# Nanobody substitutions against a halobacterial winged helix-turn-helix protein

Target, a winged helix-turn-helix domain-containing protein from Halobacteria, or one domain of it: MASKQENEAGTNEEINWNVISYVISSHYRLAVLERLSEGPATPTRIASDTEQHVAHISRALQRLRERDQVDLLVPEDRTKGRVYGLTDEGERSWKIIDEEELL

Starting nanobody: QVQLQESGGGLVQAGGSLRLSCAASGYTFSELFMGWYRQAPGKEREFVAAIRPSGRTLYADSVKGRFTISRDNAKNTVYLQMNSLKPEDTAVYYCAAADYNSDDDYYWGQGTQVTVSS

In silico complex, binder last:
């Protein structure tokens, strides 16, 4: 992680196209990232706000979490009120997606 | 399930051109996000180019202006035209697909070797 930033280019100049291409390959992943850019939310709230089925939103959250784009903001054993938010990497990805108009 | 078959790889001199093809089956091709990734020995697989069902394209900075991705929905095939090839482009090139209307992970092809000699 750190060595890539040192060896390739400055952090703000090195776009993680692997992650960005993955996010934009599914409108569910895009919808999650976009909604969480407006603030933390539960899967149910994201589903309601994006007009998507919660099952798809939950799967998208899982895949984005595996790639360090979102994170669970409450303890893992919480069964209700599982609030998610963008990580620093997720914020960076969203900035590129928004600036490049990849929606 | 999507099945992907790449072709068109080979050995080419620096400055030369190659066209890769990836035939997709087992799904409605017009709904697929299609992409090309590559992996050089000892390195991580990295993004090269992608094309959405809408036809919107995306390129990694290292290939922008040299590579062109396109799709032919009638043939269920995505292409990567690679011009002005450099030794640094040497890698196994993988076709990737995702259903844009799904939350599924990527489907991957088996890869095709591209070798650019200096």
């Amino acid at each position: 992680m750190a060595s890539k930033q040192e060896n390739e280019a400055g952090t703000n100049e090195e776009i993680n196209w692997n992650v960005i291409s993955y996010v934009i390959s599914s409108h569910y992943r895009l919808a999650v990232l976009e909604r969480l850019s407006e603030g933390p939310a539960t899967p149910t709230r994201i589903a309601s706000d994006t007009e998507q089925h919660v099952a798809h939103i939950s799967r998208a959250l899982q895949r984005l979490r595996e790639r360090d784009q979102v994170d669970l903001l409450v303890p893992e054993d919480r069964t209700k009120g599982r609030v998610y938010g963008l990580t620093d990497e997720g914020e960076r990805s969203w900035k590129i997606i928004d600036e490049e108009e990849l929606l | 399930q999507v099945q992907l078959q790449e072709s068109g790889g080979g050995l080419v001199q620096a400055g030369g051109s190659l066209r890769l093809s990836c035939a997709a089956s087992g799904y409605t091709f017009s709904e697929l996000f299609m992409g090309w990734y590559r992996q050089a020995p000892g390195k991580e697989r990295e993004f090269v180019a992608a094309i959405r069902p809408s036809g919107r394209t995306l390129y990694a900075d290292s290939v922008k202006g040299r590579f062109t991705i396109s799709r032919d929905n009638a043939k269920n095939t995505v292409y990567l035209q690679m011009n002005s090839l450099k030794p640094e482009d040497t890698a196994v090139y993988y076709c990737a697909a995702a259903d844009y209307n799904s939350d599924d992970d990527y489907y991957w092809g088996q890869g095709t070797q591209v070798t650019v000699s200096s």

The site is largely helical, covering target residues Trp17 to Leu30, a patch around Arg59 and Arg63, and the tail from Glu100 to Leu103. Numbering runs sequentially along each chain and follows no antibody scheme. All structures and binding outcomes here are computed, not measured. Each design is compared with the parent, the best design so far, initially the starting nanobody.

## 1. Arg52, Ala98 and Asp103

The nanobody changes arginine 52 to tyrosine, alanine 98 to tyrosine and aspartate 103 to glutamine. Arg52 hydrogen-bonds to the target's tail backbone, Ala98 grazes target Ser25, and Asp103 forms a salt bridge with target Arg59. The design comes out far behind in the prediction. No reliable binding mode emerges, so the cause is unresolved.

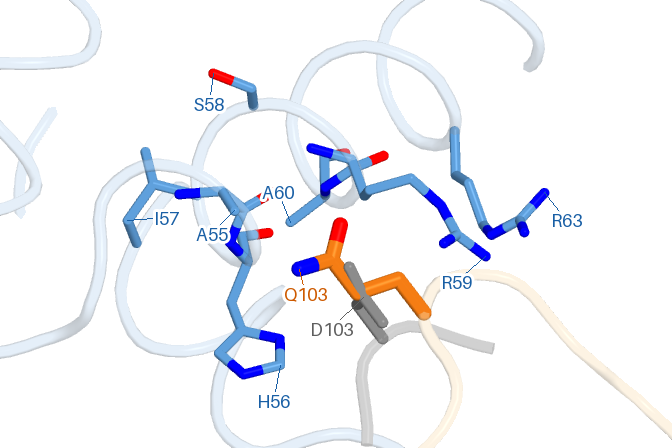
Aspartate 103 to glutamine, overlaid on the parent's pose near target Arg59 and Arg63, with the old side chain gray, the new orange and the target blue. These views use one predicted model apiece and draw its polar contacts as dashes; the description keeps to bonds found in a majority of the models.

## 2. Tyr106

In CDR3, tyrosine 106 to phenylalanine alters a ring that rests on target Tyr22 and Ser25 and hydrogen-bonds to the Ser21 backbone. The design is predicted to bind better and becomes the parent. The ring keeps its packing, and nanobody Phe33 gains contact with Ser21. The hydroxyl may cost more to bury than its bond repays.

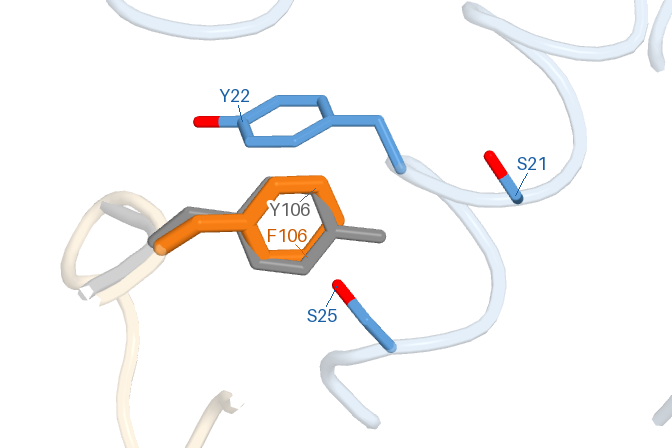
Tyrosine 106 to phenylalanine, beside target Ser21, Tyr22 and Ser25.

## 3. Arg56, Tyr59 and Asp105

This design combines arginine 56 to leucine, tyrosine 59 to tryptophan and aspartate 105 to arginine. Arg56 bonds to the backbone of target Glu100 and Glu101, Tyr59 brushes target Trp17, and Asp105 pairs with target Arg63 and Arg67. The combination is predicted to impair binding. Leu56 packs against target Leu102, Trp59 stays marginal, and Arg105 finds no lasting partner. Charge repulsion at 105 is plausible but not isolated.

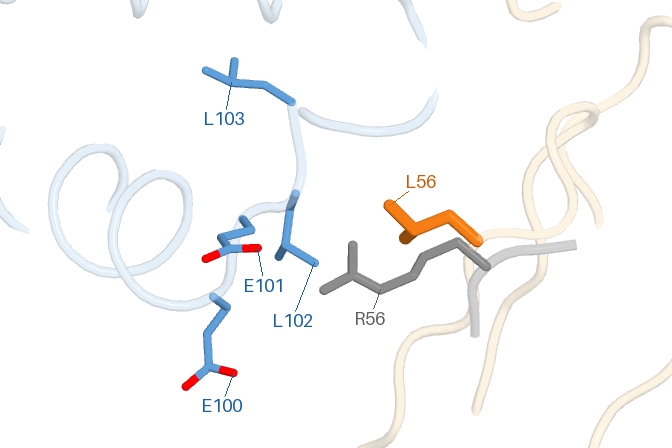
Arginine 56 to leucine, beside target Glu100 to Leu103.

## 4. Phe106

Phenylalanine 106 to tryptophan enlarges the ring lying on target Tyr22 and Ser25. Binding is predicted to be worse. Trp106 retains both contacts, but nanobody Phe33 loses target Ser21 and the Asp103 backbone loses target Arg29, suggesting that the bulk disturbs the surrounding fit.

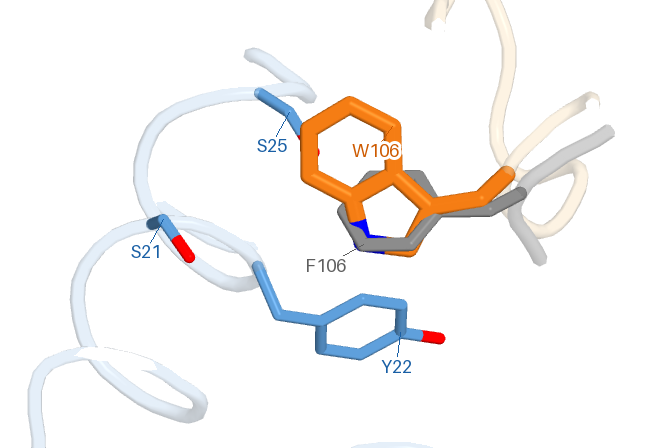
Phenylalanine 106 to tryptophan, beside target Tyr22 and Ser25.

## 5. Asp104

Aspartate 104 to threonine replaces a CDR3 residue whose backbone bonds to target Arg29. Predicted binding is about the same, and the parent stays. The bond persists, as expected for a main-chain contact.

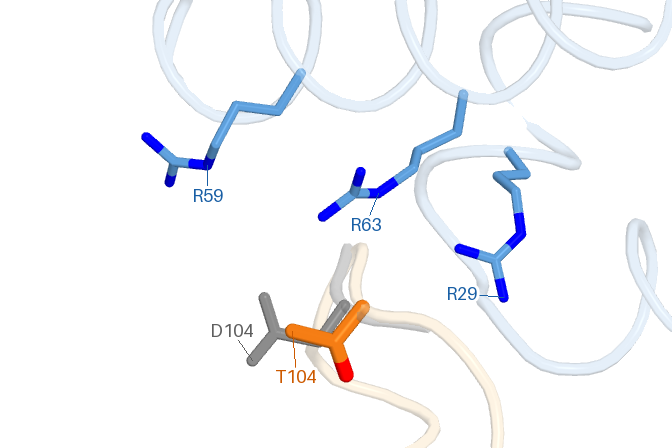
Aspartate 104 to threonine, near target Arg29, Arg59 and Arg63.

## 6. Asp105

Aspartate 105 to tryptophan replaces a carboxylate that bonds to target Tyr22 and pairs with Arg63 and Arg67. The design is predicted to bind far worse. Trp105 makes no stable contact, and the backbones of nanobody Ser102 and Asp103 lose their bonds, although Asp104 gains a salt bridge to target Arg29. A small acid probably suits this basic patch and the loop's shape.

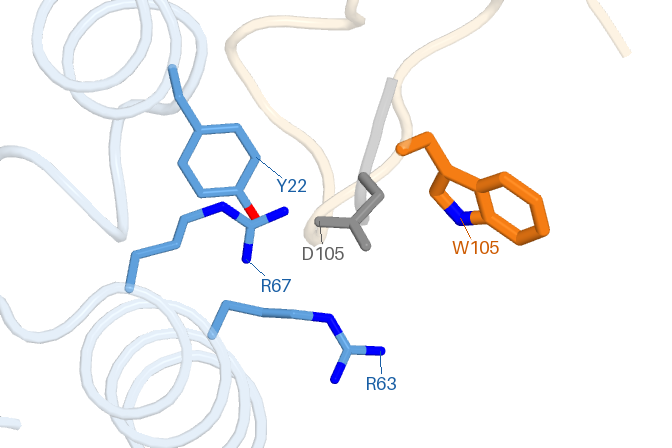
Aspartate 105 to tryptophan, near target Tyr22, Arg63 and Arg67.

## 7. Leu58, Asp104 and Phe106

The substitutions are leucine 58 to aspartate, aspartate 104 to histidine and phenylalanine 106 to tyrosine. On the target, Leu58 covers Trp17, Ser21 and Leu102, the Asp104 backbone holds Arg29, and Phe106 meets Tyr22 and Ser25. In the prediction, the design falls far behind. His104 keeps the backbone bond and Tyr106 adds hydrogen bonds, but Asp58 only skims target Ile24 and Leu102. Charge on that hydrophobic surface probably compounds the return to the less favored tyrosine.

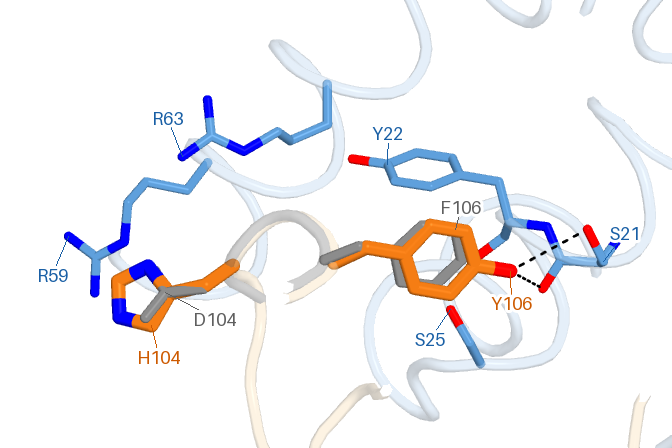
Phenylalanine 106 to tyrosine and aspartate 104 to histidine, near target Ser21, Tyr22 and Arg63.

## 8. Ser102

Serine 102 to leucine changes a CDR3 residue whose backbone bonds to target Ser26. The design comes out level in the prediction and is not kept. The bond survives, and the larger side chain adds no packing.

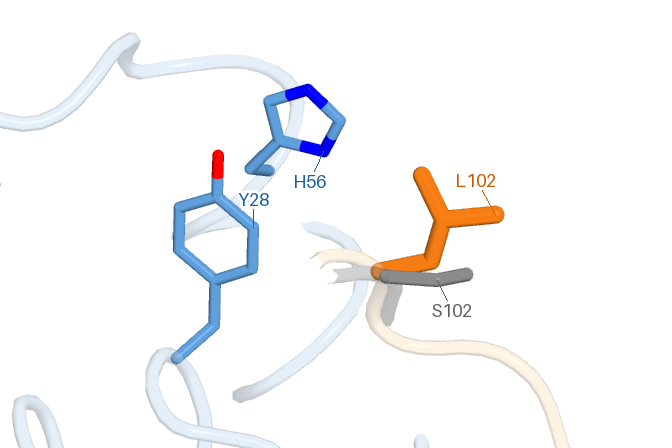
Serine 102 to leucine, near target Tyr28 and His56.

## 9. Leu58

In CDR2, leucine 58 to isoleucine reshapes the side chain against target Trp17, Ser21 and Leu102. Predicted binding hardly changes, so leucine stays. Ile58 lies on Trp17 and Ile24, apparently trading one hydrophobic fit for an equivalent one.

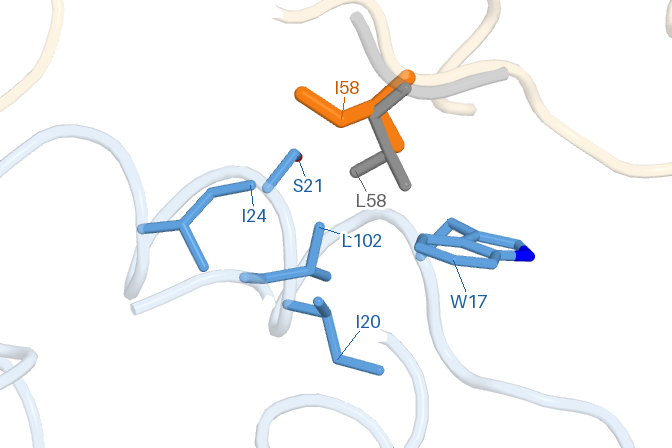
Leucine 58 to isoleucine, among target Trp17, Ile24 and Leu102.

## 10. Asp103

Aspartate 103 to asparagine neutralizes a residue that, in this parent, packs against target Tyr28 and Arg59 and bonds through its backbone to Arg29. This is predicted to improve binding and is carried forward. Asn103 additionally reaches target Ala60, Arg63 and the His56 backbone, while nanobody Asp104 loses its bond to Arg29. The amide can donate a hydrogen bond to a backbone carbonyl, which may explain its advantage over the carboxylate.

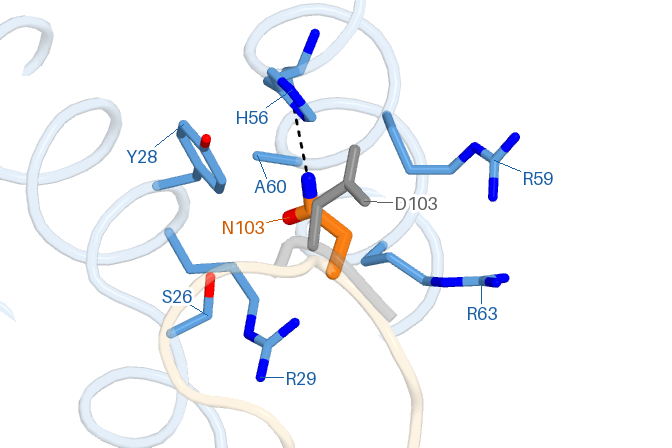
Aspartate 103 to asparagine, among target Arg29, His56, Arg59 and Ala60.

## 11. Glu31

Glutamate 31 to aspartate shortens a CDR1 residue with no persistent target contact. The prediction is essentially unchanged, and the parent stands. Asp31 likewise stays clear of the target.

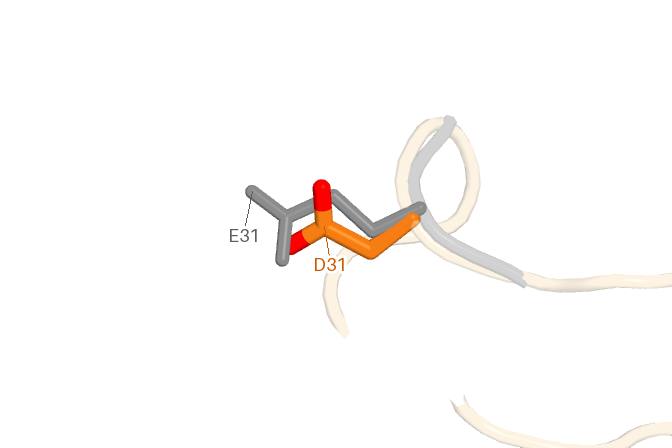
Glutamate 31 to aspartate, with no target residue close enough to draw.

## 12. Glu31, Ser54 and Arg56

Glutamate 31 to aspartate accompanies serine 54 to asparagine and arginine 56 to alanine. Only Arg56 engages the target, at the backbone of Glu100 and Glu101. The design is predicted to bind about as well as the parent, which stays. None of the new residues holds a contact, so Arg56's bonds appear dispensable.

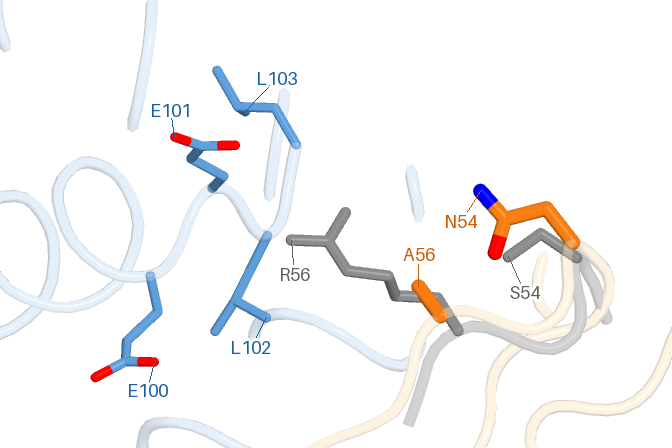
Arginine 56 to alanine and serine 54 to asparagine, near target Glu100 to Leu103.

## 13. Arg52, Ser54 and Arg56

Arginine 52 to isoleucine accompanies serine 54 to asparagine and arginine 56 to alanine. Both CDR2 arginines bond to the target's tail backbone, Arg52 at Leu102, while Ser54 is free. The design comes out ahead in the prediction, and all three substitutions are kept. Ile52 packs on target Ile24 and Leu102, Ala56 meets Leu102, and Asn54 bonds to the Leu103 backbone. Framework Lys64 also pairs with target Glu100. Comparison with design 12 points to hydrophobic packing by Ile52, though it may need the other two.

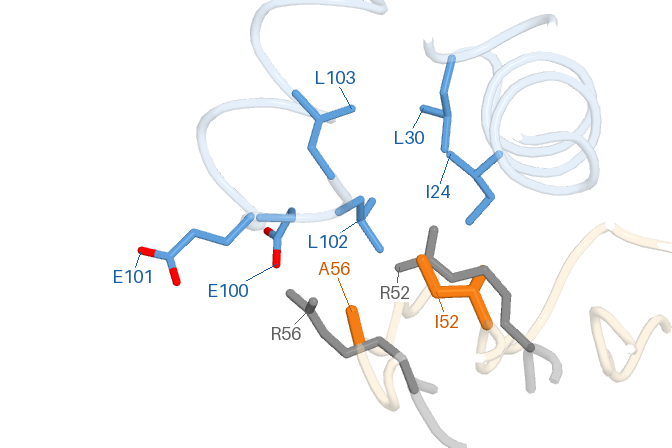
Arginine 52 to isoleucine and arginine 56 to alanine, near target Ile24 and Leu102.

## 14. Phe33

Phenylalanine 33 to asparagine replaces the CDR1 ring covering target Ile24 and Ser25. The design is predicted to bind worse. Asn33 reaches only Ser25, probably being too small and polar for Ile24.

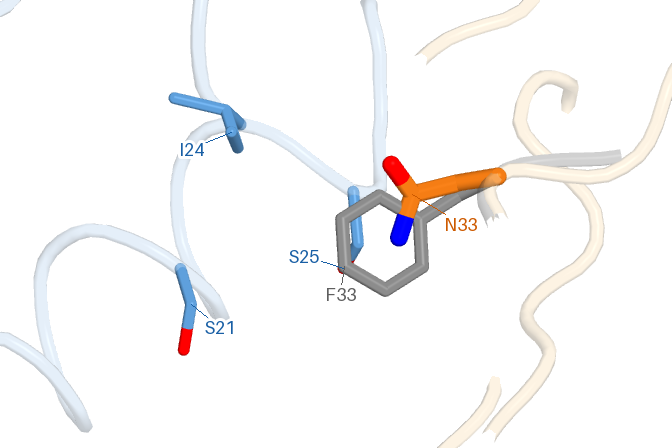
Phenylalanine 33 to asparagine, beside target Ile24 and Ser25.

## 15. Phe33

Phenylalanine 33 to leucine puts an aliphatic group where the ring meets target Ile24 and Ser25. The design comes out behind in the prediction. Leu33 keeps both contacts, but nanobody Ile52 loses Ile24 and Asn54 loses its bond to the tail. The ring may help seat CDR2 in a way that hydrophobicity alone cannot.

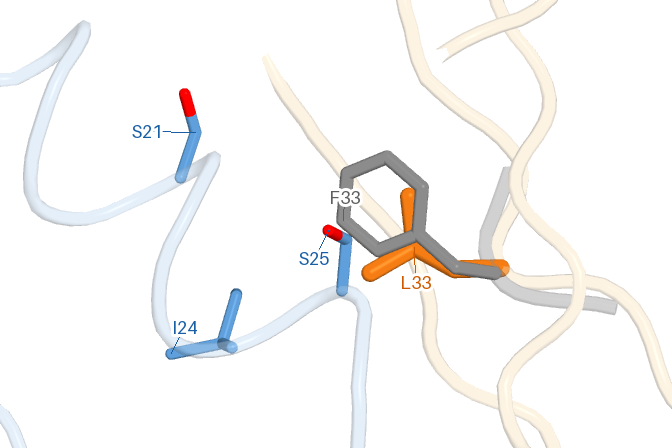
Phenylalanine 33 to leucine, beside target Ile24 and Ser25.

## 16. Tyr100

Tyrosine 100 to threonine shrinks a CDR3 residue spanning target Ser25, Ser26, His27 and Leu30. The substitution is predicted to impair binding. Thr100 keeps a backbone bond with His27 but packs only on Ser25, and nanobody Ala56 and Lys64 lose the tail. The ring's broad coverage probably matters.

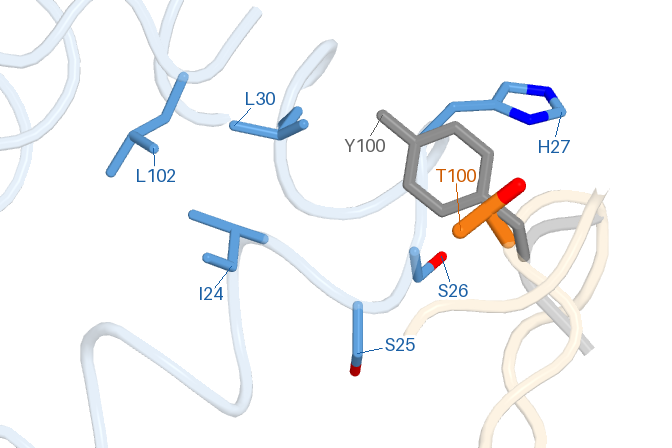
Tyrosine 100 to threonine, near target Ser25, His27 and Leu30.

## 17. Tyr100, Ser102 and Phe106

This design combines tyrosine 100 to alanine, serine 102 to glycine and phenylalanine 106 to asparagine. The two rings cover target Tyr22, Ser25 to His27 and Leu30, and the Ser102 backbone holds Ser26. Predicted binding is far worse. The backbone bonds survive, but Ala100 packs only on His27 and Asn106 scarcely reaches Ser25. Lost aromatic packing is the likely cause, although glycine may also loosen the loop.

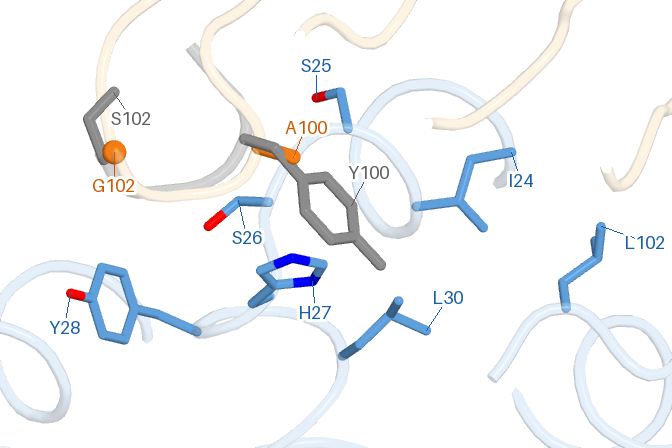
Tyrosine 100 to alanine and serine 102 to glycine, near target Ser26, His27 and Leu30.

## 18. Ala50, Asp99 and Ser102

The substitutions are alanine 50 to glutamate, aspartate 99 to glutamate and serine 102 to isoleucine. Ala50 and Asp99 lightly touch target Ile24 and Ser25, respectively, and the Ser102 backbone bonds to Ser26. The design lands far behind in the prediction. Without a dependable modelled complex, crowding of Glu50 against hydrophobic Ile24 is only a conjecture.

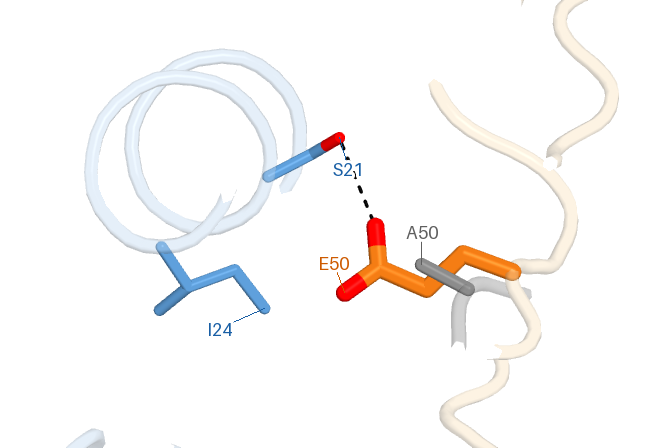
Alanine 50 to glutamate, near target Ser21 and Ile24.

## What the predictions favor

Design 13 is the best overall, carrying Ile52, Asn54, Ala56, Asn103 and Phe106. Its interface is modelled with confidence, and it is predicted to bind far better than the starting nanobody.

Final sequence: QVQLQESGGGLVQAGGSLRLSCAASGYTFSELFMGWYRQAPGKEREFVAAIIPNGATLYADSVKGRFTISRDNAKNTVYLQMNSLKPEDTAVYYCAAADYNSNDDFYWGQGTQVTVSS

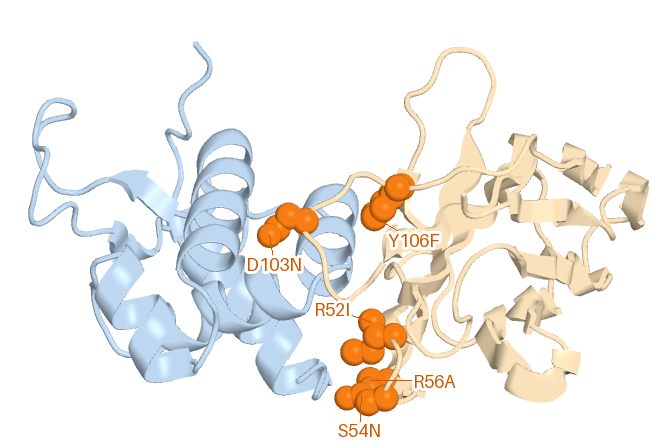
The final complex, with the target pale blue, the nanobody pale orange and the substituted side chains as orange spheres.

The predictions favor aromatic rings at nanobody positions 33, 100 and 106, covering the target from Tyr22 to Leu30, with phenylalanine preferred at 106. Aliphatic residues at 52 and 58 suit target Trp17, Ile24 and Leu102. Framework Tyr37, Arg45 and Phe47, never varied, hold target Trp17, Asn18 and Ser21.

At the basic patch, the predictions favor asparagine at 103 and retaining aspartate at 105, although Asp105 makes no steady contact in the final model. Positions 102 and 104, which bond through their backbones, tolerate leucine and threonine, respectively. The changes to avoid are shrinking the aromatic residues, placing tryptophan at 105 or 106 and, less certainly, putting acids against the hydrophobic surface around target Ile24.